The starting design is a 63-residue minibinder of three helices, set against a DUF3263 domain-containing protein from Microbacterium.

Target sequence: MITPDDDFGLPDDRARQLLAFAAAHPNLARAEEGIRRELGLTPARYHQLLRRLIDTQQALDIDPMLTHRLRRTRDEAQAELARRLGTAH

Starting design: MERRRFRGRRDLERAFEEFFRRHPRLSFAVVFLVSDAIESGDPEALEEARRILRRLERALRRA

Co-folded model of the target and the binder:
């Protein structure tokens, strides 16, 4: 059972803004200026907030398909990291 | 004391940004390494997270 992060939440407008930005920029690494200009956040802070946001019911209520896709992207990145560290020379 | 915490967070955030530019597909996987330290603001945790991130980057260059 997936449980929402009860300790984390954002104003609804802010949560929608973070999710919409992720939807519009599939490669967030290339969107660094946009993160600063449009969201008023550093890339590190944006990634931190987004990572926590996608585990909430708030994110599921706003955009369930995007939220599940971002969770999958996170899981795939974690698996790739583990593979690369397990094969490091 | 508070200035040291602020500087520690800024340094870690900068290190993460450098990592994510070099390894964009791994950014989500890596952010968990820094999240707790940034939220805590503990200088030792911030420094440890920076060391771990540097060690990870070196390991990834060899892979």
């Amino acid at each position: 059972m997936i449980t929402p992060d009860d300790d984390f939440g954002l104003p609804d407008d802010r949560a929608r803004q973070l999710l919409a930005f992720a939807a519009a920029h599939p490669n967030l690494a290339r969107a660094e200026e946009g993160i600063r200009r449009e969201l008023g956040l550093t890339p590190a802070r944006y990634h931190q907030l987004l990572r926590r946001l996608i585990d909430t019911q708030q994110a599921l209520d706003i955009d369930p398909m995007l939220t599940h896709r971002l969770r999958r992207t996170r899981d795939e990145a974690q698996a790739e990291l583990a593979r690369r560290l397990g094969t490091a020379h | 004391m508070e200035r040291r915490r602020f500087r520690g967070r800024r340094d870690l955030e900068r290190a993460f940004e450098e990592f994510f530019r070099r390894h964009p597909r791994l950014s989500f996987a890596v952010v968990f390494l820094v999240s707790d330290a940034i939220e805590s603001g503990d200088p030792e945790a911030l420094e440890e997270a920076r060391r771990i991130l540097r060690r990870l980057e070196r390991a990834l260059r060899r892979a």

The binder's first helix lays Phe16 and Phe20 near the target's His47. Its second runs past the target's Gln48, Arg51 and Arg52 and also meets the stretch from Arg74 to Leu81, while its third rests on the target's Leu81, Arg84 and Leu85. All structures and binding outcomes here are computer predictions, with nothing measured. Each step makes one or more swaps in the template, the best design so far.

## Step 1: Phe20Glu

Phe20Glu is expected to reduce affinity. The binder's phenyl ring lies against the target's Leu28, Ala29 and His47, and with glutamate there the model finds no reliable binding position. A charged group probably suits this largely nonpolar patch poorly.

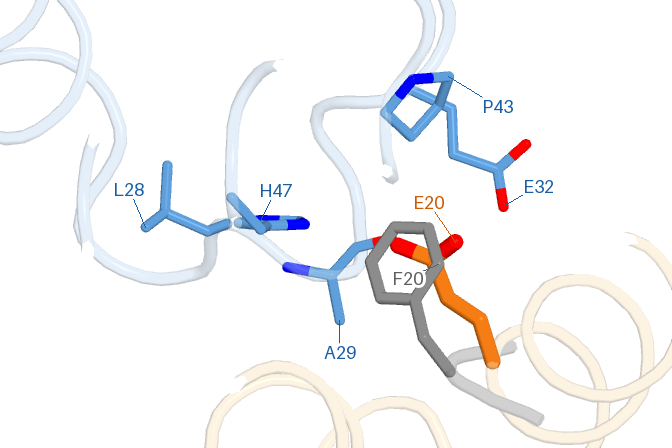
Phe20Glu near the target's Leu28, Ala29 and His47, with the old side chain gray, the new one orange and target residues blue. In every panel, a dashed line is a polar contact in that particular model; some don't hold up in repeat predictions, and the text doesn't count them.

## Step 2: Ser35Asp

Ser35Asp brings a predicted gain. Serine only grazes the target's Gln48, whereas aspartate sits against it, hydrogen bonds to it and forms salt bridges with the target's Arg51 and Arg52. The binder's Ser27 also picks up a hydrogen bond to the target's His47. Placing a negative charge beside neighboring arginines is the likely benefit, and Asp35 joins the template.

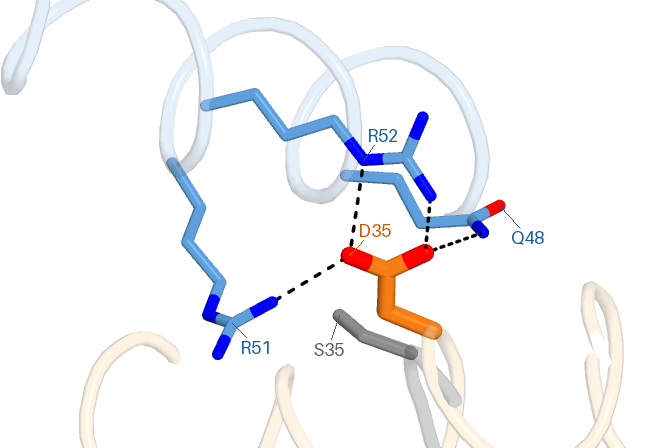
Ser35Asp with the target's Gln48, Arg51 and Arg52.

## Step 3: Glu13Lys/Glu17Asp/Glu39Ser

Glu13Lys/Glu17Asp/Glu39Ser is strongly disfavored by the calculation. In the template, Glu13 touches the target's Ala44, Glu17 pairs with its Arg36, and Glu39 pairs with its Arg52. The variant has no dependable placement. Losing negative charge against an arginine-rich surface may matter, but the swaps cannot be judged separately.

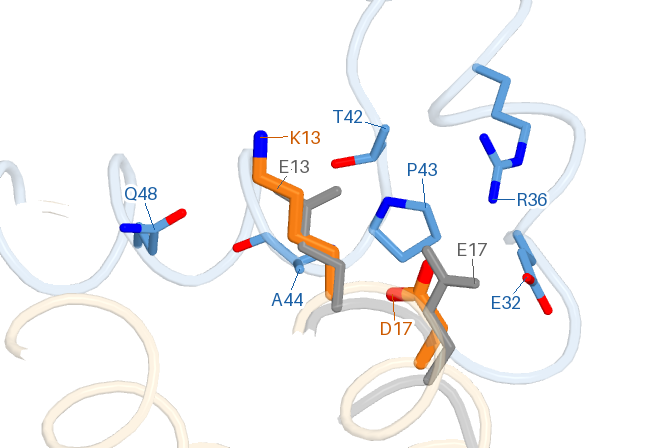
Glu17Asp and Glu13Lys overlaid on the template's pose, near the target's Arg36, Pro43 and Ala44.

## Step 4: Ala29Val

Ala29Val gives a predicted loss. The binder's alanine nestles among the target's Ala77, Gln78 and Leu81. Valine keeps Ala77 and Gln78 but loses Leu81, and the binder's Phe20 slips off the target's Pro43. The branched side chain may be too bulky for the helices to sit as closely as before.

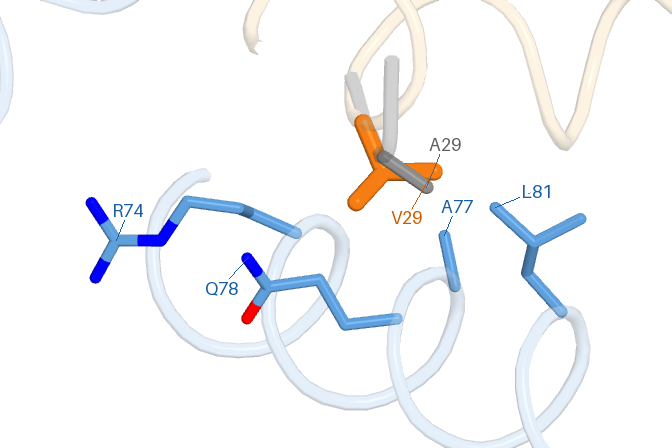
Ala29Val among the target's Arg74, Ala77, Gln78 and Leu81.

## Step 5: Phe16Asp/Phe20Tyr/Arg25Glu

Phe16Asp/Phe20Tyr/Arg25Glu is expected to reduce affinity sharply. The binder's Phe16 covers the target's Ala44 and His47, Phe20 spans its Leu28, Ala29, Pro43 and His47, and Arg25 only brushes its Ala77. No trustworthy complex emerges for the variant. Making both aromatic positions more polar is a plausible cause, though the charge reversal at 25 could contribute.

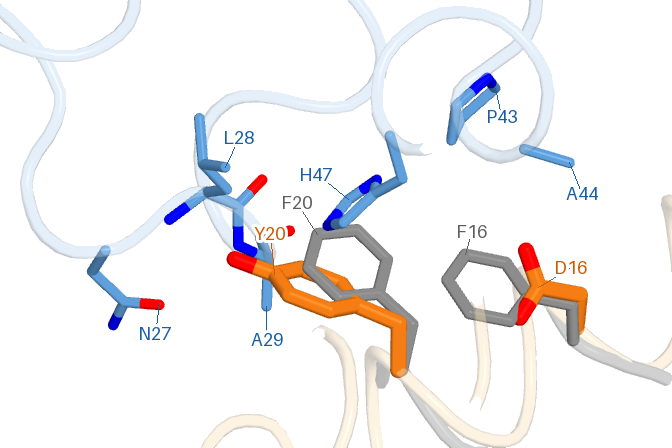
Phe20Tyr and Phe16Asp overlaid on the template's pose, near the target's Leu28, Pro43, Ala44 and His47.

## Step 6: Arg21Lys

The calculation disfavors Arg21Lys. Arginine lies against the target's Glu32 and forms a salt bridge with it, while lysine hardly reaches it. The binder's Ser27 and Phe28 also lose contacts with the target's His47. Keeping the positive charge seems insufficient to preserve the fit.

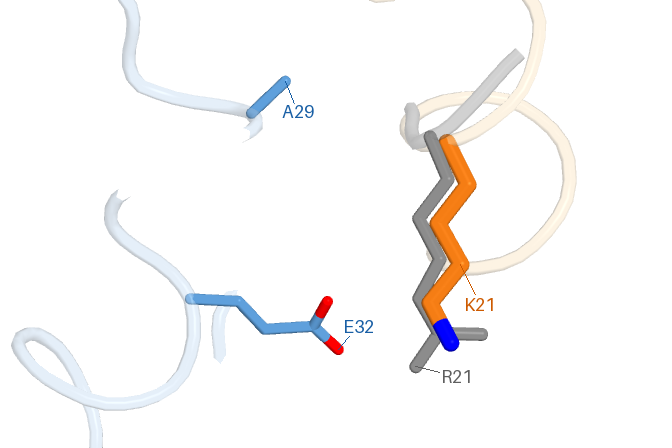
Arg21Lys beside the target's Ala29 and Glu32.

## Step 7: Arg25Lys/Leu56Ile/Ala63Ser

Arg25Lys/Leu56Ile/Ala63Ser is expected to enhance affinity. Position 25 stays in glancing contact with the target's Ala77, and Ile56 lightly touches its Leu81 as well as Leu85. The clearest change is at the binder's C-terminus, where serine offers a hydrogen bond to the target's Arg84 that alanine's side chain cannot make. That may help, though its share is not isolated. All three swaps enter the template.

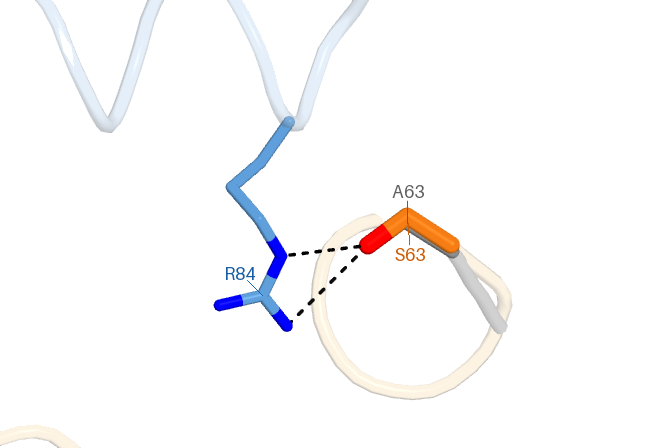
Ala63Ser next to the target's Arg84.

## Step 8: Arg21Lys

On the updated template, Arg21Lys yields a predicted loss. This time lysine retains the salt bridge to the target's Glu32, but not arginine's close packing. The binder's Phe20 leaves the target's Pro43, and Ser27 loses its hydrogen bond to the target's His47. Both tests suggest that arginine's longer reach and flat end matter beyond its charge.

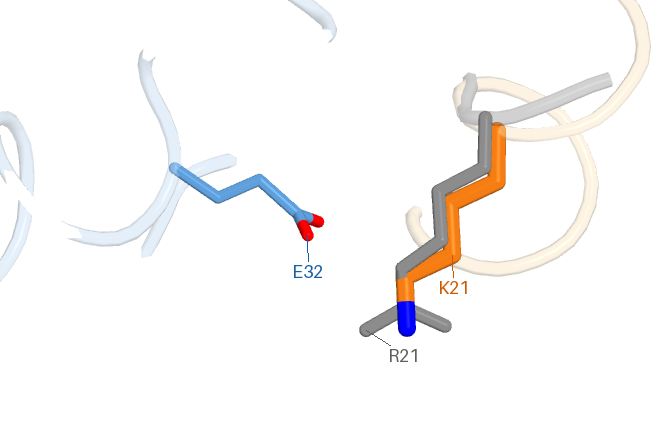
Arg21Lys facing the target's Glu32.

## Step 9: Phe32Glu

Phe32Glu leaves predicted affinity about the same. The binder's phenylalanine just skims the target's Arg51, and glutamate rests against it without forming a salt bridge. An opposite charge nearby is evidently no guarantee of a gain. The template keeps Phe32.

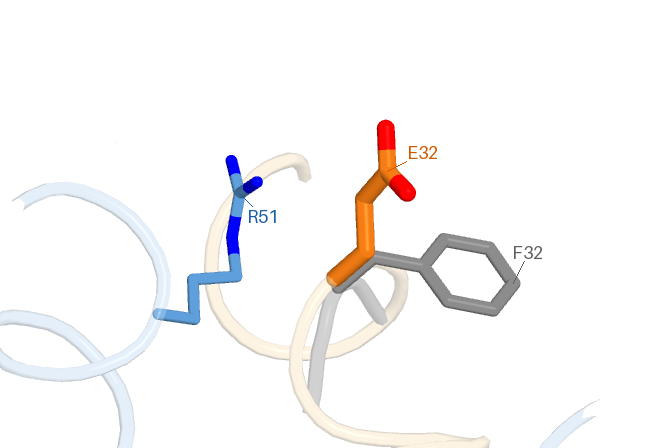
Phe32Glu alongside the target's Arg51.

## Step 10: Glu13Gly/Ala29Gly/Glu39Ala

Glu13Gly/Ala29Gly/Glu39Ala produces a large predicted loss. The swaps remove the side chains that meet the target's Ala44, fill the space by its Ala77, Gln78 and Leu81, and pair with its Arg52. The model cannot place this variant with any certainty. Glycine also tends to destabilize helices, so both shape and contacts may suffer.

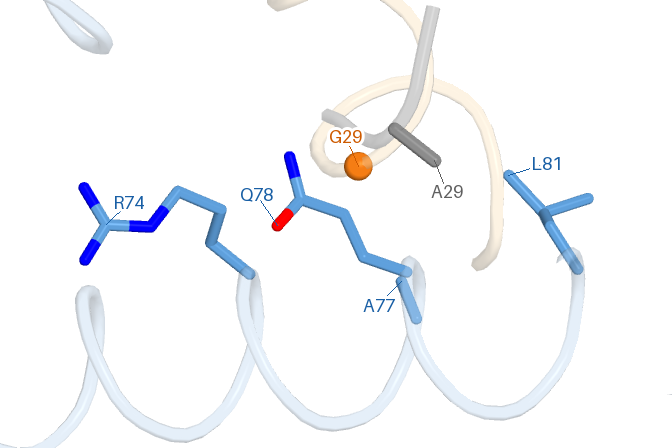
Ala29Gly near the target's Ala77, Gln78 and Leu81.

## Step 11: Leu26Phe

Leu26Phe is disfavored by the calculation. The ring keeps leucine's contacts with the target's Ala77, Glu80 and Leu81 and extends to its Arg84. However, the binder's Ser63 and the backbone of Leu60 lose their hydrogen bonds to that arginine, and the binder's Ala29 parts from the target's Leu81. The added bulk appears to displace useful interactions.

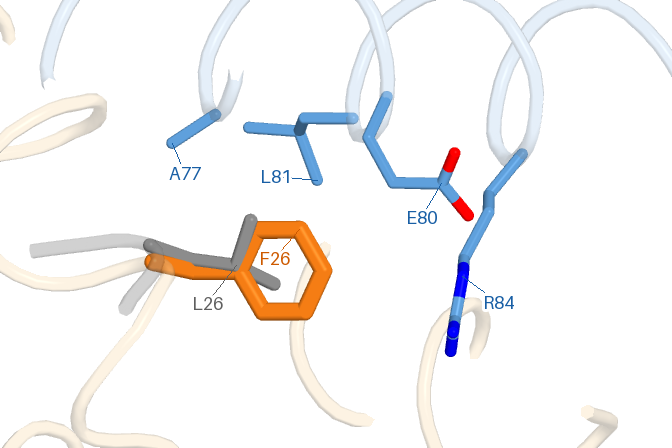
Leu26Phe against the target's Ala77, Glu80, Leu81 and Arg84.

## Step 12: Ala29Ser

With Ala29Ser, affinity is expected to fall steeply. Serine touches the same target residues as alanine, Ala77, Gln78 and Leu81, so the contacts do not explain the result. Burying a hydroxyl without a hydrogen-bond partner may be costly. Taken with the valine result, this suggests a site that wants something both small and nonpolar.

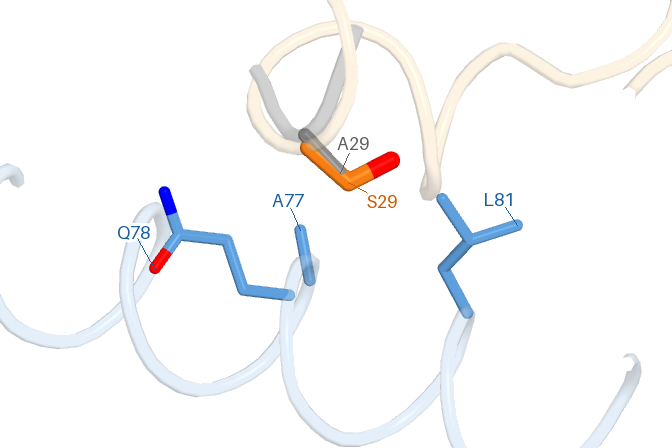
Ala29Ser with the target's Ala77, Gln78 and Leu81.

## Step 13: Arg9Leu/Phe32Trp/Asp35Thr

Arg9Leu/Phe32Trp/Asp35Thr comes out as a predicted loss. Position 9 has no lasting contact with the target in either form, and tryptophan spreads across the target's Arg51, Arg74 and Gln78. Threonine stays close to the target's Gln48, Arg51 and Arg52 but lacks aspartate's hydrogen bond and salt bridges. Their removal may outweigh the broader packing, which would fit step 2.

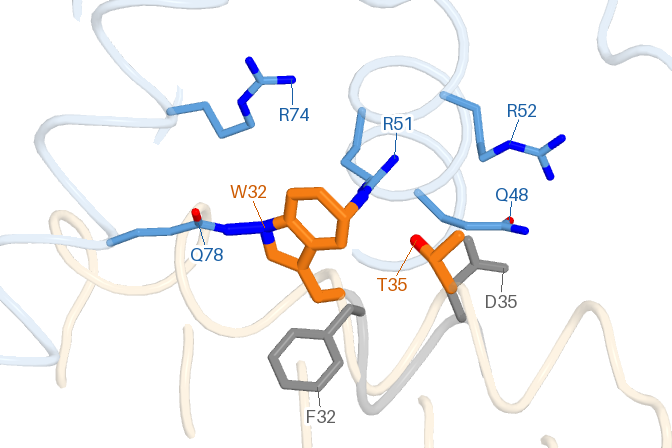
Asp35Thr and Phe32Trp with the target's Gln48, Arg51, Arg52, Arg74 and Gln78.

## Step 14: Glu13Val/Glu39Ser/Leu60Pro

The calculation heavily disfavors Glu13Val/Glu39Ser/Leu60Pro. In the template, the glutamates meet the target's Ala44 and Arg52, while Leu60 lies on its Leu81 and Arg84 and hydrogen bonds to Arg84 through the backbone. The variant finds no convincing position. Proline could distort the third helix, but steps 3 and 10 also replace both glutamates and fare similarly without it.

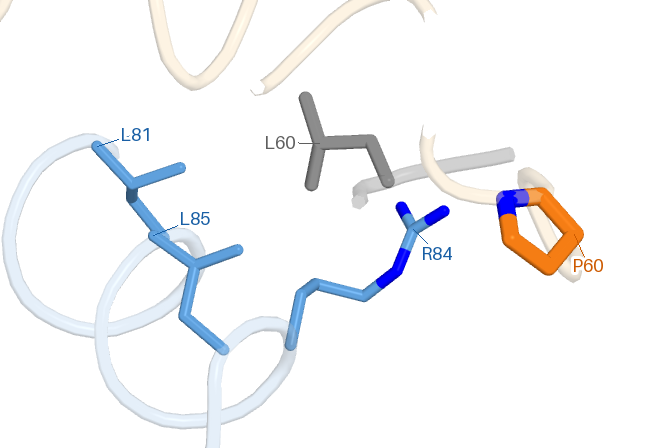
Leu60Pro overlaid on the template's pose, near the target's Leu81, Arg84 and Leu85.

## Step 15: Glu17Ala/Ser63Gln

Glu17Ala/Ser63Gln is favored by the calculation. Alanine gives up a salt bridge to the target's Arg36 but keeps contact with its Pro43 and removes a negative charge close to its Glu32. Nearby, the binder's Glu13, Phe16 and Phe20 gain contacts with the target's Thr42, Pro43 and Ile35, respectively.

Gln63 keeps a hydrogen bond to the target's Arg84, adds another to its backbone and lies against it. Relieved repulsion, a better-anchored tail or both could explain the gain, and both swaps are carried forward.

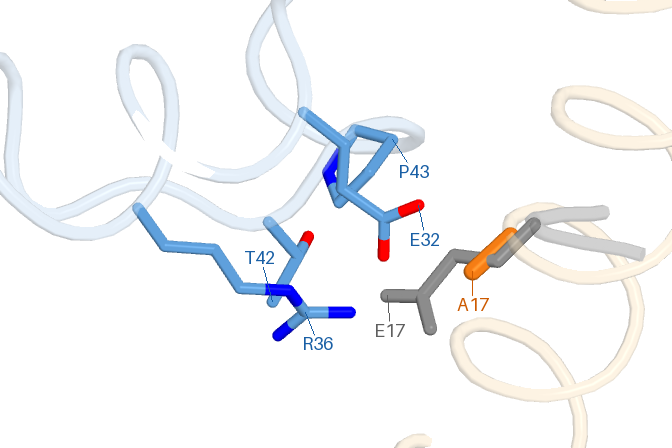
Glu17Ala near the target's Glu32, Arg36, Thr42 and Pro43.

## Step 16: Phe28Leu

Phe28Leu is expected to enhance affinity. The binder's ring touches the target's Leu50, Arg51, Ile54, Thr73 and Arg74, whereas leucine settles among its His47, Arg51 and Arg74. The binder's Val30 and Phe32 now reach the target's Leu81 and Arg74, respectively. A smaller hydrophobic side chain may let the second helix seat better as a whole. Leu28 becomes part of the template.

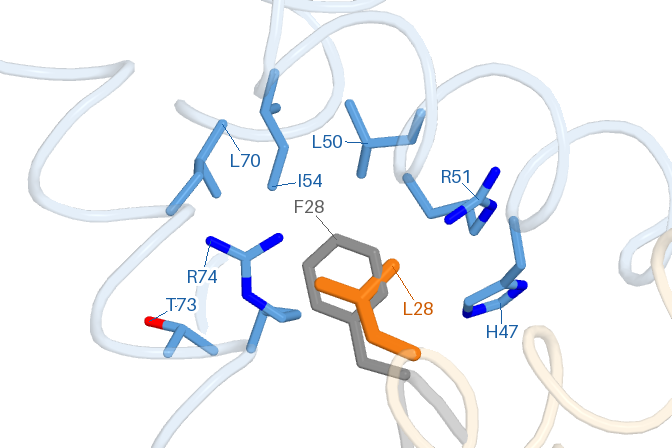
Phe28Leu surrounded by the target's His47, Leu50, Arg51, Ile54 and Arg74.

## Step 17: Leu26Phe/Val31Ser/Leu53Ile

For Leu26Phe/Val31Ser/Leu53Ile, the predicted loss is large. Phe26 adds contact with the target's Ala77, but Ser31 keeps only His47 from valine's seat among the target's His47, Gln48 and Arg51. Position 53 stays clear of the interface, and the binder's Ala29 and Val30 both lose the target's Leu81. Crowding at 26, as suspected in step 11, may combine with a gap at 31.

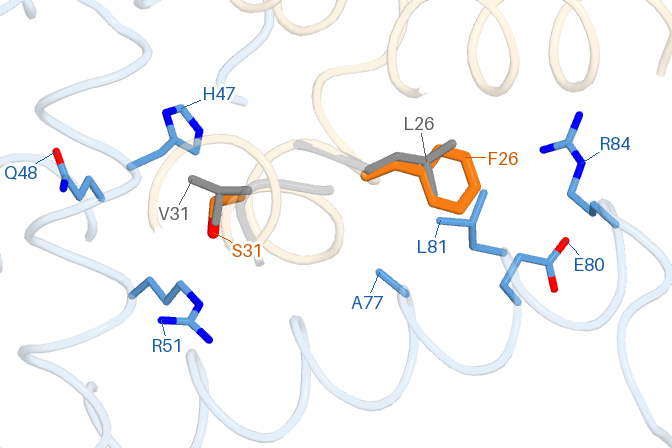
Leu26Phe and Val31Ser with the target's His47, Gln48, Arg51, Ala77, Glu80 and Leu81.

## Step 18: Glu13Ala

Glu13Ala is expected to reduce affinity greatly, and it leaves the binder's placement uncertain. Glutamate's only steady contact is with the target's Thr42, which hardly explains so large an effect. Its charge may help orient the binder toward the arginine-rich surface. Replacing Glu13 may also account for much of the loss in steps 3, 10 and 14.

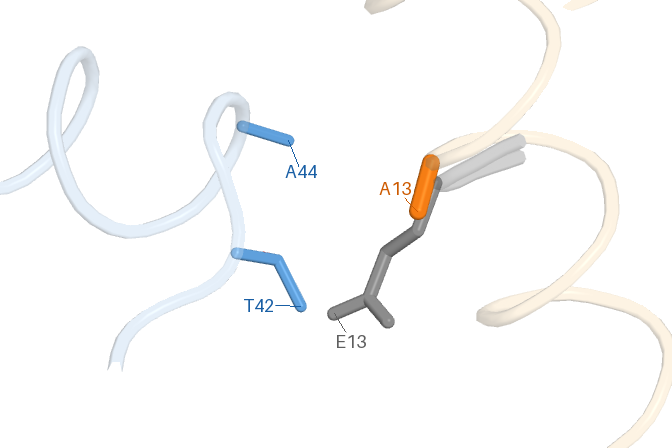
Glu13Ala beside the target's Thr42 and Ala44.

## Step 19: Val31Ser

Val31Ser on its own gives a predicted loss. Serine again holds the target's His47 but lets go of its Gln48 and Arg51, and the binder's Ala29, Phe32 and Ile38 lose contacts too. Valine's branched, nonpolar side chain probably helps seat the helix. The drop is smaller than in step 17, suggesting that the other swaps there add to it.

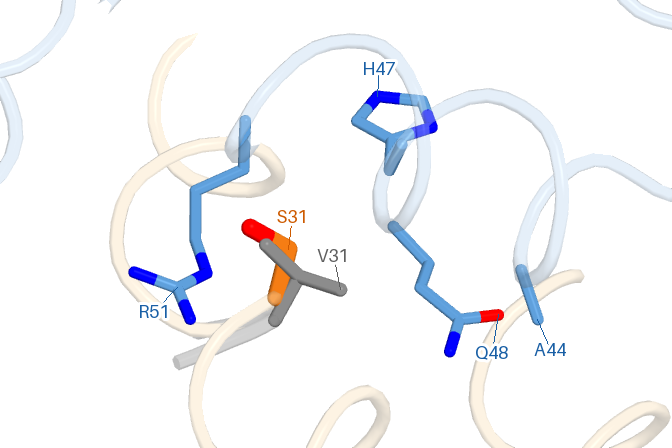
Val31Ser near the target's Ala44, His47, Gln48 and Arg51.

## What the target wants

The best design is the template from step 16. It carries Glu17Ala/Arg25Lys/Phe28Leu/Ser35Asp/Leu56Ile/Ala63Gln relative to the start and is predicted to bind far better, with a confidently modelled interface.

Final design: MERRRFRGRRDLERAFAEFFRRHPKLSLAVVFLVDDAIESGDPEALEEARRILRRIERALRRQ

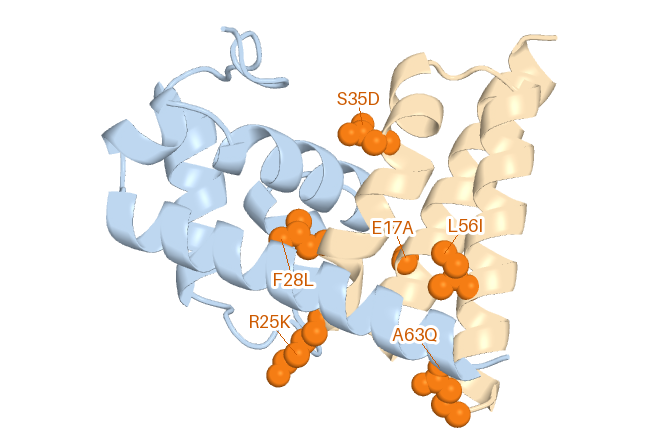
The final complex, with the target pale blue, the binder pale orange and side chains that differ from the start as orange spheres.

The predictions favor a nonpolar core of well-fitted side chains. On the binder, that means Phe20, with Phe16 beside it, over the target's Pro43 and His47, and Leu28 and Val31 against its His47 and Arg51. Leu26 and a small Ala29 suit the target helix bearing Leu81.

Around that core, the calculation favors Asp35 facing the target's Gln48, Arg51 and Arg52, Arg21 paired with its Glu32, and glutamate at binder position 13. Glu39 also pairs with target arginines, though it is never tested alone. Ala17 near the target's Glu32 and Gln63 bonding to its Arg84 are favored together, while binder position 32 accepts either phenylalanine or glutamate.

The changes to avoid, by these predictions, are replacing Glu13, shortening Arg21 to lysine, adding bulk at binder positions 26 or 29, and putting a polar side chain at 20, 29 or 31.